The target is a PPOX class F420-dependent oxidoreductase from unclassified Chloroflexota.

Target sequence: MSDPLVQFDRQSFLNLETFKRSGQGVKTPVWFAQEGPTFYVRTGAESGKVKRVRNNGRARIVPSDAQGHPLGEWVEVTARLVEAEEAERANRMVTRKYGVMKMGFDLMNRLQGRSWATIRLDLPVEGGR

Starting minibinder sequence: DEDEEEDNYEAQLQYLAFKAVEIFRARGRDDFVVFFNSKAPYLDLSEDDLEEFLQLVEDDYAQ

Backbone model:
Amino acid sequence: MSDPLVQFDRQSFLNLETFKRSGQGVKTPVWFAQEGPTFYVRTGAESGKVKRVRNNGRARIVPSDAQGHPLGEWVEVTARLVEAEEAERANRMVTRKYGVMKMGFDLMNRLQGRSWATIRLDLPVEGGR
Amino acid sequence: DEDEEEDNYEAQLQYLAFKAVEIFRARGRDDFVVFFNSKAPYLDLSEDDLEEFLQLVEDDYAQ
């Protein structure tokens, strides 16, 4: 009966693992918004995680504390970049979740000239586990 | 490497934003400022960043 989605309820952070061409994983704590089995992460367009996702959509997620320490079990996901209306909707979802925290984060990044990308993470739809 | 450094910088900035607001809500403006300034040198953040972020948080709290 293990529902891999339940552990993400009311969580503020994910630790997101994305993979280099070598196969080596890189773990980064991220904010996220969730819609069923879909998760959205807004991150810098020039970040390592975006470059890795462009190359390889394999990823793993786990709920975590603000420093990335796992609070549950890692789950395999598929990652891809999204744009336009889906990215704008994802940004609104993240903004709604984090409020002034995200406003401050965006402010500090905007003052430094950074631009954004949006990663969509999909848990496998129920099937032959 | 440079890609991991970029990820780490963003994660630290994200942590600062999250924790600073928590600190403001729990302990107020002075503790917010102390915390922000403890992290700012490592993130190349300026006094302008502090003042603008603090203003956002104060405005939000007054709602």
């Amino acid at each position: 009966m293990s529902d891999p989605l339940v552990q993400f309820d009311r969580q503020s952070f994910l630790n997101l693992e994305t993979f280099k061409r070598s196969g080596q994983g890189v773990k980064t704590p991220v904010w996220f918004a969730q819609e069923g089995p879909t998760f959205y992460v807004r991150t810098g367009a020039e970040s390592g995680k975006v470059k890795r996702v462009r190359n390889n959509g394999r990823a793993r997620i786990v709920p975590s504390d603000a420093q990335g320490h796992p609070l549950g079990e890692w789950v395999e996901v598929t990652a891809r970049l999204v744009e336009a209306e889906e990215a704008e909707r994802a940004n609104r979802m993240v903004t709604r979740k984090y409020g002034v925290m995200k406003m401050g984060f965006d402010l500090m990044n905007r003052l430094q000239g950074r631009s954004w990308a949006t990663i969509r993470l999909d848990l496998p739809v129920e099937g032959g586990r | 490497d440079e890609d991991e450094e970029e990820d780490n910088y963003e994660a630290q900035l994200q942590y600062l934003a999250f924790k600073a607001v928590e600190i403001f809500r729990a302990r107020g403006r002075d503790d917010f400022v102390v915390f922000f300034n403890s992290k700012a040198p490592y993130l190349d953040l300026s006094e302008d960043d502090l003042e603008e972020f603090l203003q956002l948080v104060e405005d939000d709290y007054a709602q």

All structures and binding outcomes described here come from computational prediction, not from measurement.

The first variant is L16Q. Predicted outcome: no appreciable change in affinity. Leu16, in the binder's first helix, rests against the target's Met108, and glutamine does the same, although binder Phe36 loses touch with that methionine. This contact seems to tolerate a polar side chain. The starting design remains the incumbent.

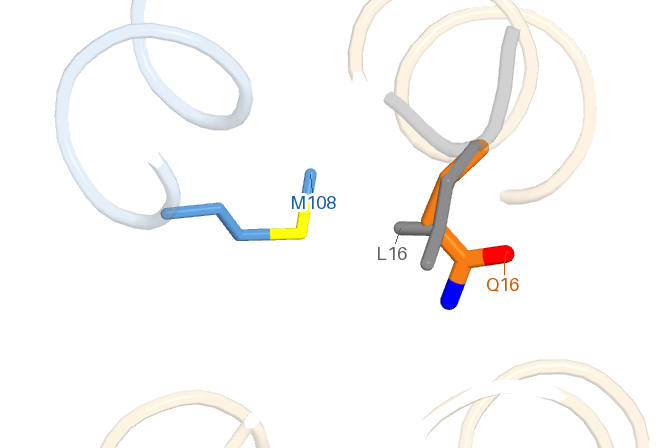
L16Q beside target Met108, with the old side chain in gray, the new one in orange and target residues in blue. Only one of the repeated predictions is pictured each time, with dashes for its possible hydrogen bonds; a bond that most other predictions lack is treated as absent in the text.

What A17P does, in the model, is reduce binding. Ala17, also in the first helix, lies against the target's Phe105. Proline additionally reaches target Trp31, Gly104 and Met108, while binder Gln14 parts from target Phe13. Proline lacks a backbone amide hydrogen and strains a helix, a cost that probably outweighs the wider contact. The substitution is dropped.

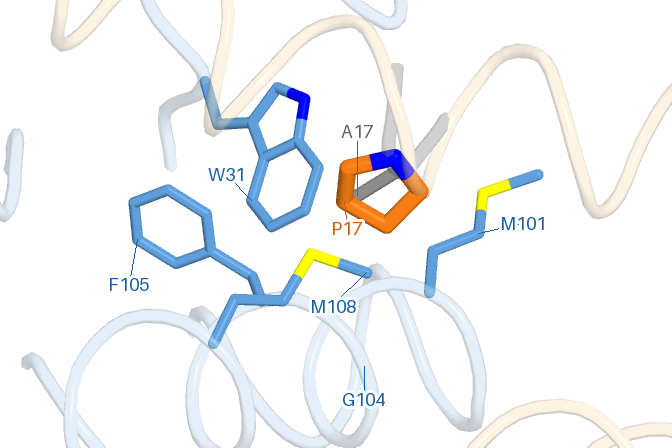
A17P with target Trp31, Met101, Gly104, Phe105 and Met108.

All told, the V21F variant is predicted to bind the target about as strongly as the incumbent. Binder Val21 meets Val100 and Met101 on a target helix. Phenylalanine keeps these nonpolar partners but finds no others, so its bulk appears to be accommodated without benefit. Valine stays.

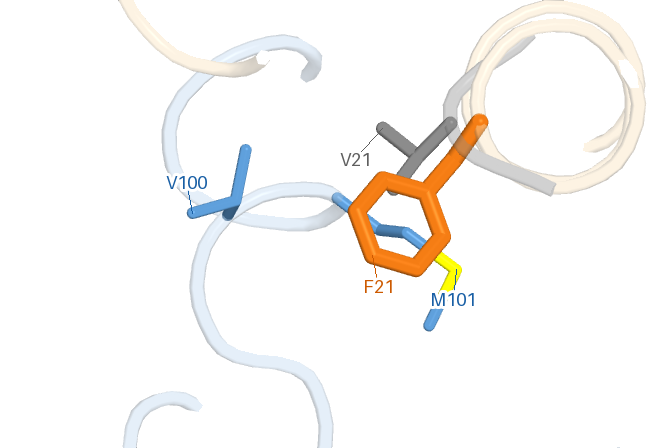
V21F with target Val100 and Met101.

Against the incumbent, the Q14L+L16Y variant loses on predicted affinity. Binder Gln14 hydrogen-bonds to the target backbone at Pro29 and Trp31. Leucine still touches target Val30, Trp31 and Phe105, but cannot make those bonds and no longer reaches Phe13. Binder Tyr16 has no lasting partner, and both it and Phe36 are disengaged from target Met108, although binder Asp49 gains a salt bridge to target Arg110. Either substitution could be responsible, and neither is kept.

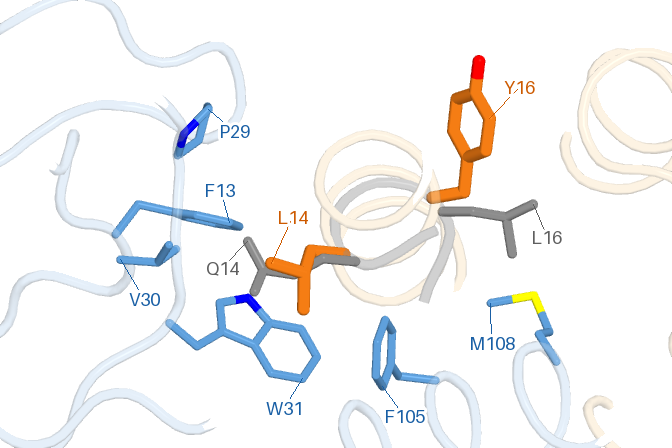
Q14L+L16Y with target Phe13, Pro29, Val30, Trp31, Phe105 and Met108.

The affinity predicted for L56M exceeds that of the incumbent. Position 56, in the binder's third helix, contacts the target's Met103 and Leu107 both before and after, and binder Tyr9 loses a hydrogen bond to target Gln112. The list of partners does not explain the gain, though flexible, unbranched methionine may fit this nonpolar surface more closely. L56M becomes the incumbent.

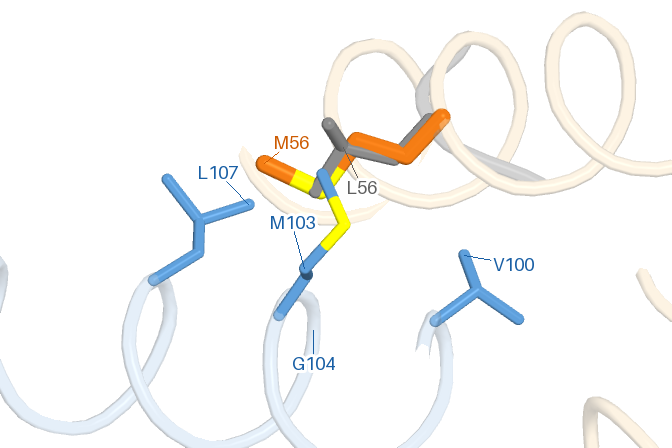
L56M with target Val100, Met103, Gly104 and Leu107.

The next variant is L13A. Predicted outcome: essentially unchanged affinity. In the first helix, Leu13 touches target Phe105, Met108 and Asn109, and alanine retains the first two. Binder Tyr9 gains a hydrogen bond to the Met108 backbone and Glu52 a salt bridge to target Arg110, while binder Glu4 and Asp7 lose some contacts. Leucine's full length seems dispensable, but shortening it brings no advantage, so it stays.

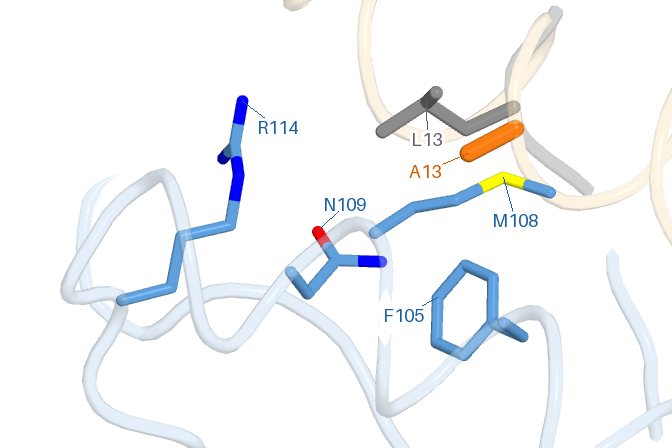
L13A with target Phe105, Met108, Asn109 and Arg114.

The modelled effect of Y15F is to weaken binding. Binder Tyr15 lies against Ala66 and Gln67 in a target loop, as does phenylalanine. The unchanged contacts leave the loss unexplained, though the hydroxyl may suit a partly polar edge of the interface. Tyrosine is retained.

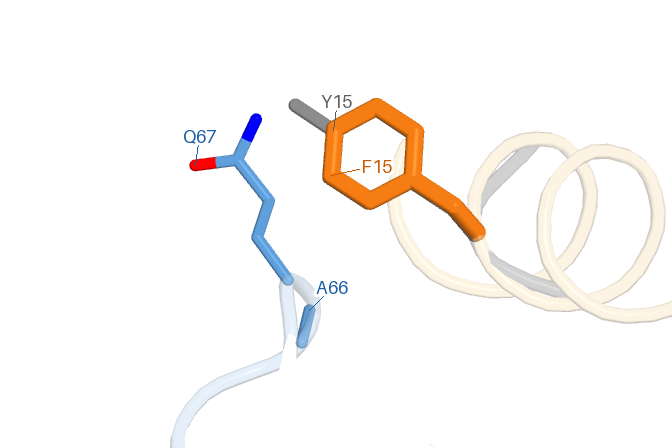
Y15F with target Ala66 and Gln67.

Overall, the A17R variant is predicted to bind much more weakly. In the incumbent, Ala17 touches target Trp31 and Phe105. Arginine gives up Trp31, lies along Gly104, Phe105 and Met108, and hydrogen-bonds to the Gly104 backbone. Binder Leu16 and Phe18 also lose target Met108 and Ser12, respectively. The likely problem is a charge placed among nonpolar residues with no acidic partner. The variant is discarded.

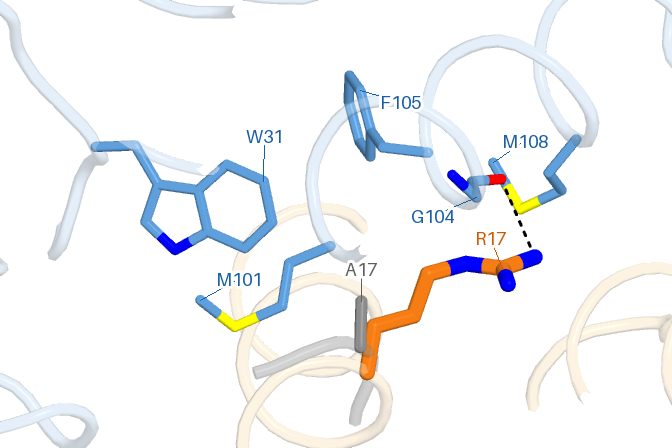
A17R with target Trp31, Met101, Gly104, Phe105 and Met108.

Set against the incumbent, the A17M variant wins on predicted affinity. Methionine keeps alanine's partners, target Trp31 and Phe105, and extends to Met101, Gly104 and Met108. Binder Leu16 leaves Met108 as Asp49 meets it, and Tyr9 regains its bond to target Gln112. Methionine plausibly fills a hydrophobic hollow without arginine's charge or proline's backbone strain. A17M joins L56M in the incumbent.

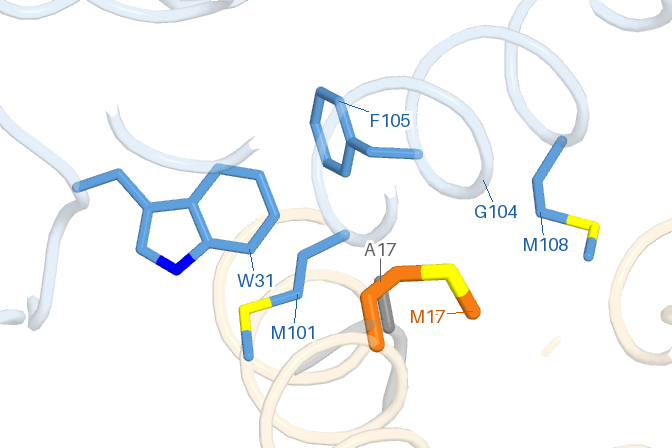
A17M with target Trp31, Met101, Gly104, Phe105 and Met108.

The affinity computed for V21I trails that of the incumbent by a wide margin. Isoleucine touches target Val100 and Met101 just as valine does, while binder Glu4 loses target Val26 and Glu10 loses Phe105. These changes hardly account for so large a drop. Size alone is an unlikely cause, since phenylalanine was tolerated, albeit before Met17 arrived on the neighboring helical turn. Val21 stays.

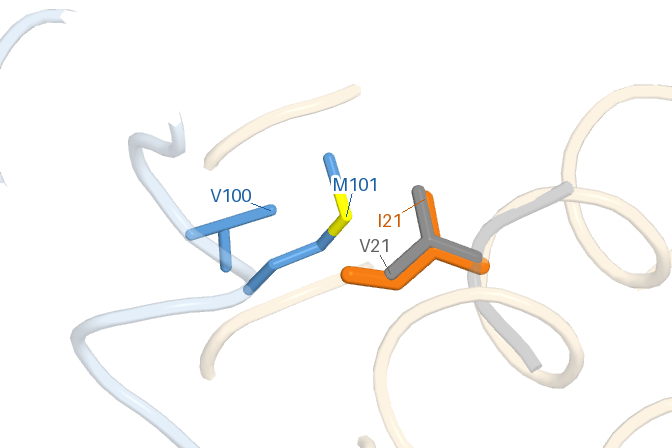
V21I with target Val100 and Met101.

Next comes L45Y. Predicted outcome: loss of affinity. Leu45, in a binder loop, rests on target Met108, and tyrosine keeps that contact. Binder Asp49 gains a salt bridge to target Arg110, and Glu10 loses Phe105. The cause is unclear, but a rigid ring may fit less well among the binder residues surrounding Met108. Leucine is kept.

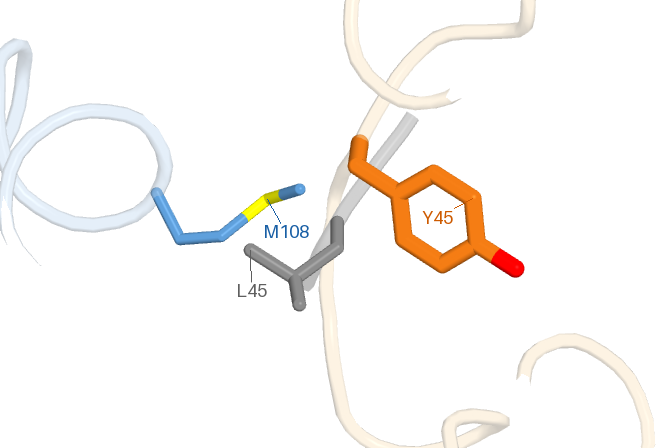
L45Y with target Met108.

What F36H does, according to the prediction, is sharply reduce binding. Phe36, in the binder's second helix, contacts target Met108. With histidine, the binder shifts on the target and position 36 meets Val100 instead. Binder Met17 and Leu45 lose Met108, and Val21 loses Val100, despite new hydrogen bonds from Gln14 and Asn37 to the target backbone. Phenylalanine may support the binder's hydrophobic face in a way that the smaller, polar ring cannot. It remains in place.

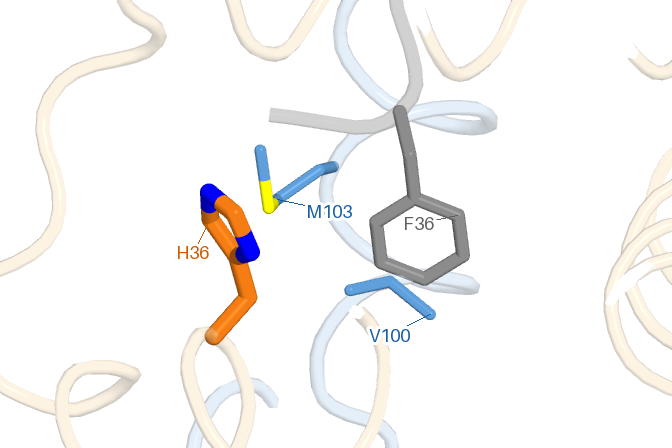
F36H with target Val100 and Met103, the old binder superimposed on the new pose.

On balance, the D3Q+E10M variant is predicted to bind much as the incumbent does. Both positions lie in the acidic start of the first helix. Gln3 still touches target Lys51 but loses aspartate's salt bridge to it. Glu10 hydrogen-bonds to target Thr43 and the Gly44 backbone and pairs with Lys49 and Arg114; methionine trades these bonds for packing against Gly44, Phe105 and Asn109. That packing, with a new bond between binder Asp44 and target Gln112, may offset the lost charges. Neither substitution is adopted.

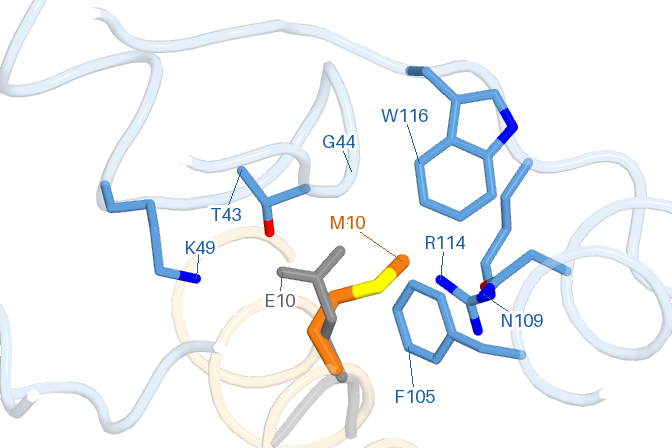
E10M with target Thr43, Gly44, Lys49, Phe105, Asn109 and Arg114.

Against the incumbent, the E10D variant roughly ties on predicted affinity. The shorter acid preserves the hydrogen bonds to target Thr43 and Gly44 and the salt bridges to Lys49 and Arg114, but no longer packs against Thr43 or Phe105. Taken with the methionine variant, this suggests that either polar bonding or packing can serve here. Glu10 stays.

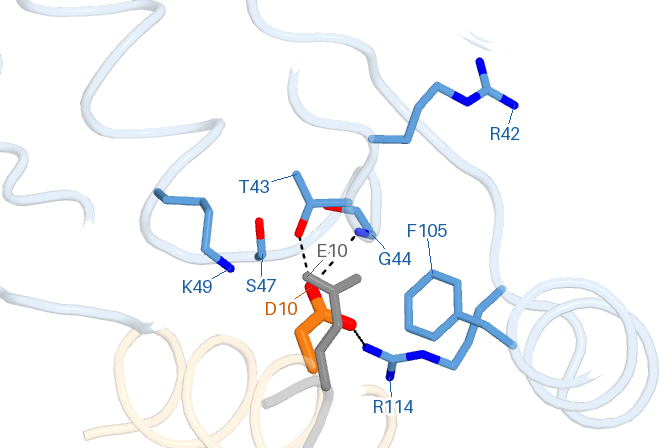
E10D with target Thr43, Gly44, Lys49, Phe105 and Arg114.

The affinity expected with Q14M about equals that of the incumbent. Binder Gln14 here hydrogen-bonds to the backbone of target Trp31 and lies against Trp31 and Phe105. Methionine forfeits the bond, keeps the packing and adds Val30. The bond thus appears replaceable, which cautions against blaming its loss alone for the Q14L+L16Y result. The incumbent is unchanged.

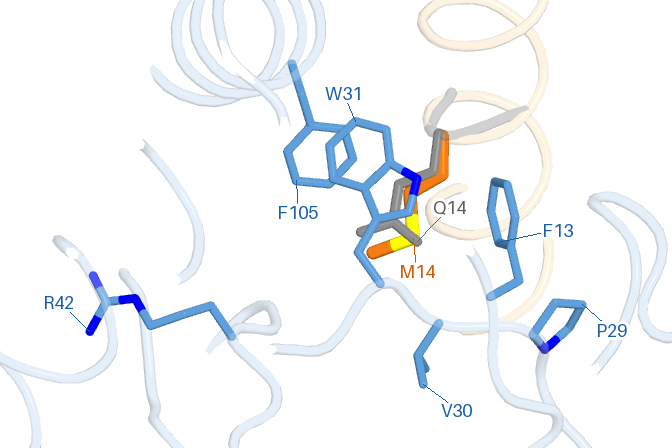
Q14M with target Val30, Trp31 and Phe105.

The following variant is E4Q. Predicted outcome: little change in affinity. Near the binder's amino terminus, Glu4 forms a salt bridge with target Lys20 and touches Val26. Neutral glutamine only grazes both. This ion pair probably contributes little, as is common where water competes for the charges. E4Q is not carried forward.

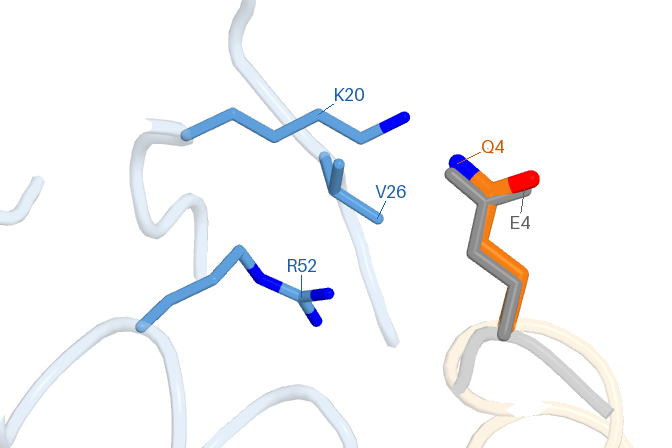
E4Q with target Lys20, Val26 and Arg52.

The computed effect of L13Y is to lower affinity. Tyrosine keeps leucine's contacts with target Phe105 and Met108, and also touches and hydrogen-bonds to Gln112. The added contacts do not explain a loss. Since alanine was tolerated earlier, one inference is that this site accepts a smaller side chain more readily than a bulky ring. Leu13 is retained.

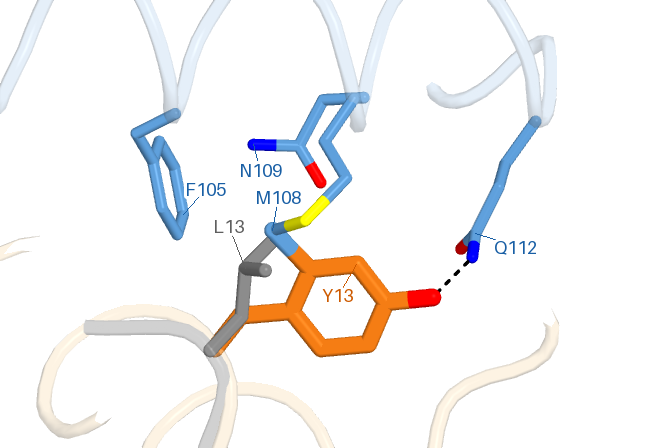
L13Y with target Phe105, Met108, Asn109 and Gln112.

All told, the Q14H+Y61A variant is predicted to bind the target more strongly. Binder His14 lies against target Trp31 and Phe105 without glutamine's backbone hydrogen bond, and its ring may suit these aromatic neighbors. Position 61, in the third helix, makes no persistent target contact as either tyrosine or alanine. Elsewhere, binder Tyr9 exchanges its bond to target Gln112 for contact with Arg110, Leu13 reaches Leu111, and Asp49 bonds to the Asn109 backbone, while Glu10 loses Phe105 and Phe36 loses Met108. The gain cannot be assigned to either substitution alone, and both are kept.

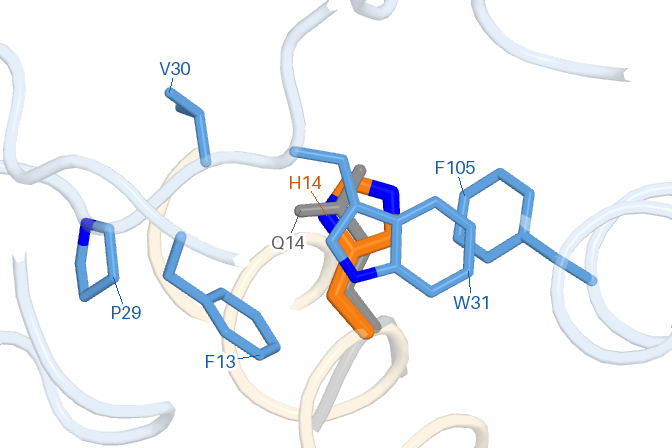
Q14H with target Phe13, Pro29, Val30, Trp31 and Phe105.

The best design overall is therefore Q14H+A17M+L56M+Y61A, which is predicted to bind far better than the starting minibinder, with a confidently modelled interface.

Final sequence: DEDEEEDNYEAQLHYLMFKAVEIFRARGRDDFVVFFNSKAPYLDLSEDDLEEFLQMVEDDAAQ

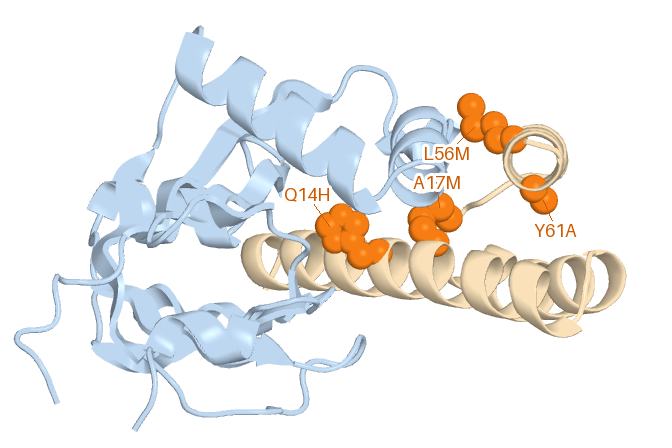
The final complex, with the target in pale blue, the binder in pale orange and the side chains that differ from the start as orange spheres.

For this target, the predictions favor well-fitted nonpolar coverage of Trp31 and the stretch from Val100 to Met108. Flexible methionine is preferred at binder positions 17 and 56. Around them, the predictions favor retaining Val21, Leu45, Tyr15 and Phe36, the last perhaps for structural support, since it no longer contacts the target in the final model. Binder Phe18 and Phe53 also cover this surface but were not varied. Position 13 accepts leucine or alanine, and position 14 accepts glutamine or methionine, with histidine favored in combination with Ala61.

The acidic start of the binder's first helix complements the target's Lys20, Lys49, Lys51, Arg52 and Arg114. The charges at binder positions 3, 4 and 10 appear replaceable, while Asp7, which pairs with Lys49 and Arg52, remains untested. The predictions weigh most heavily against arginine at binder position 17, isoleucine at 21 and histidine at 36, and also against proline at 17, tyrosine at 13 or 45, phenylalanine at 15 and the Q14L+L16Y pair. Additional contacts appear to help only when the side chain also suits the shape and polarity of its surroundings.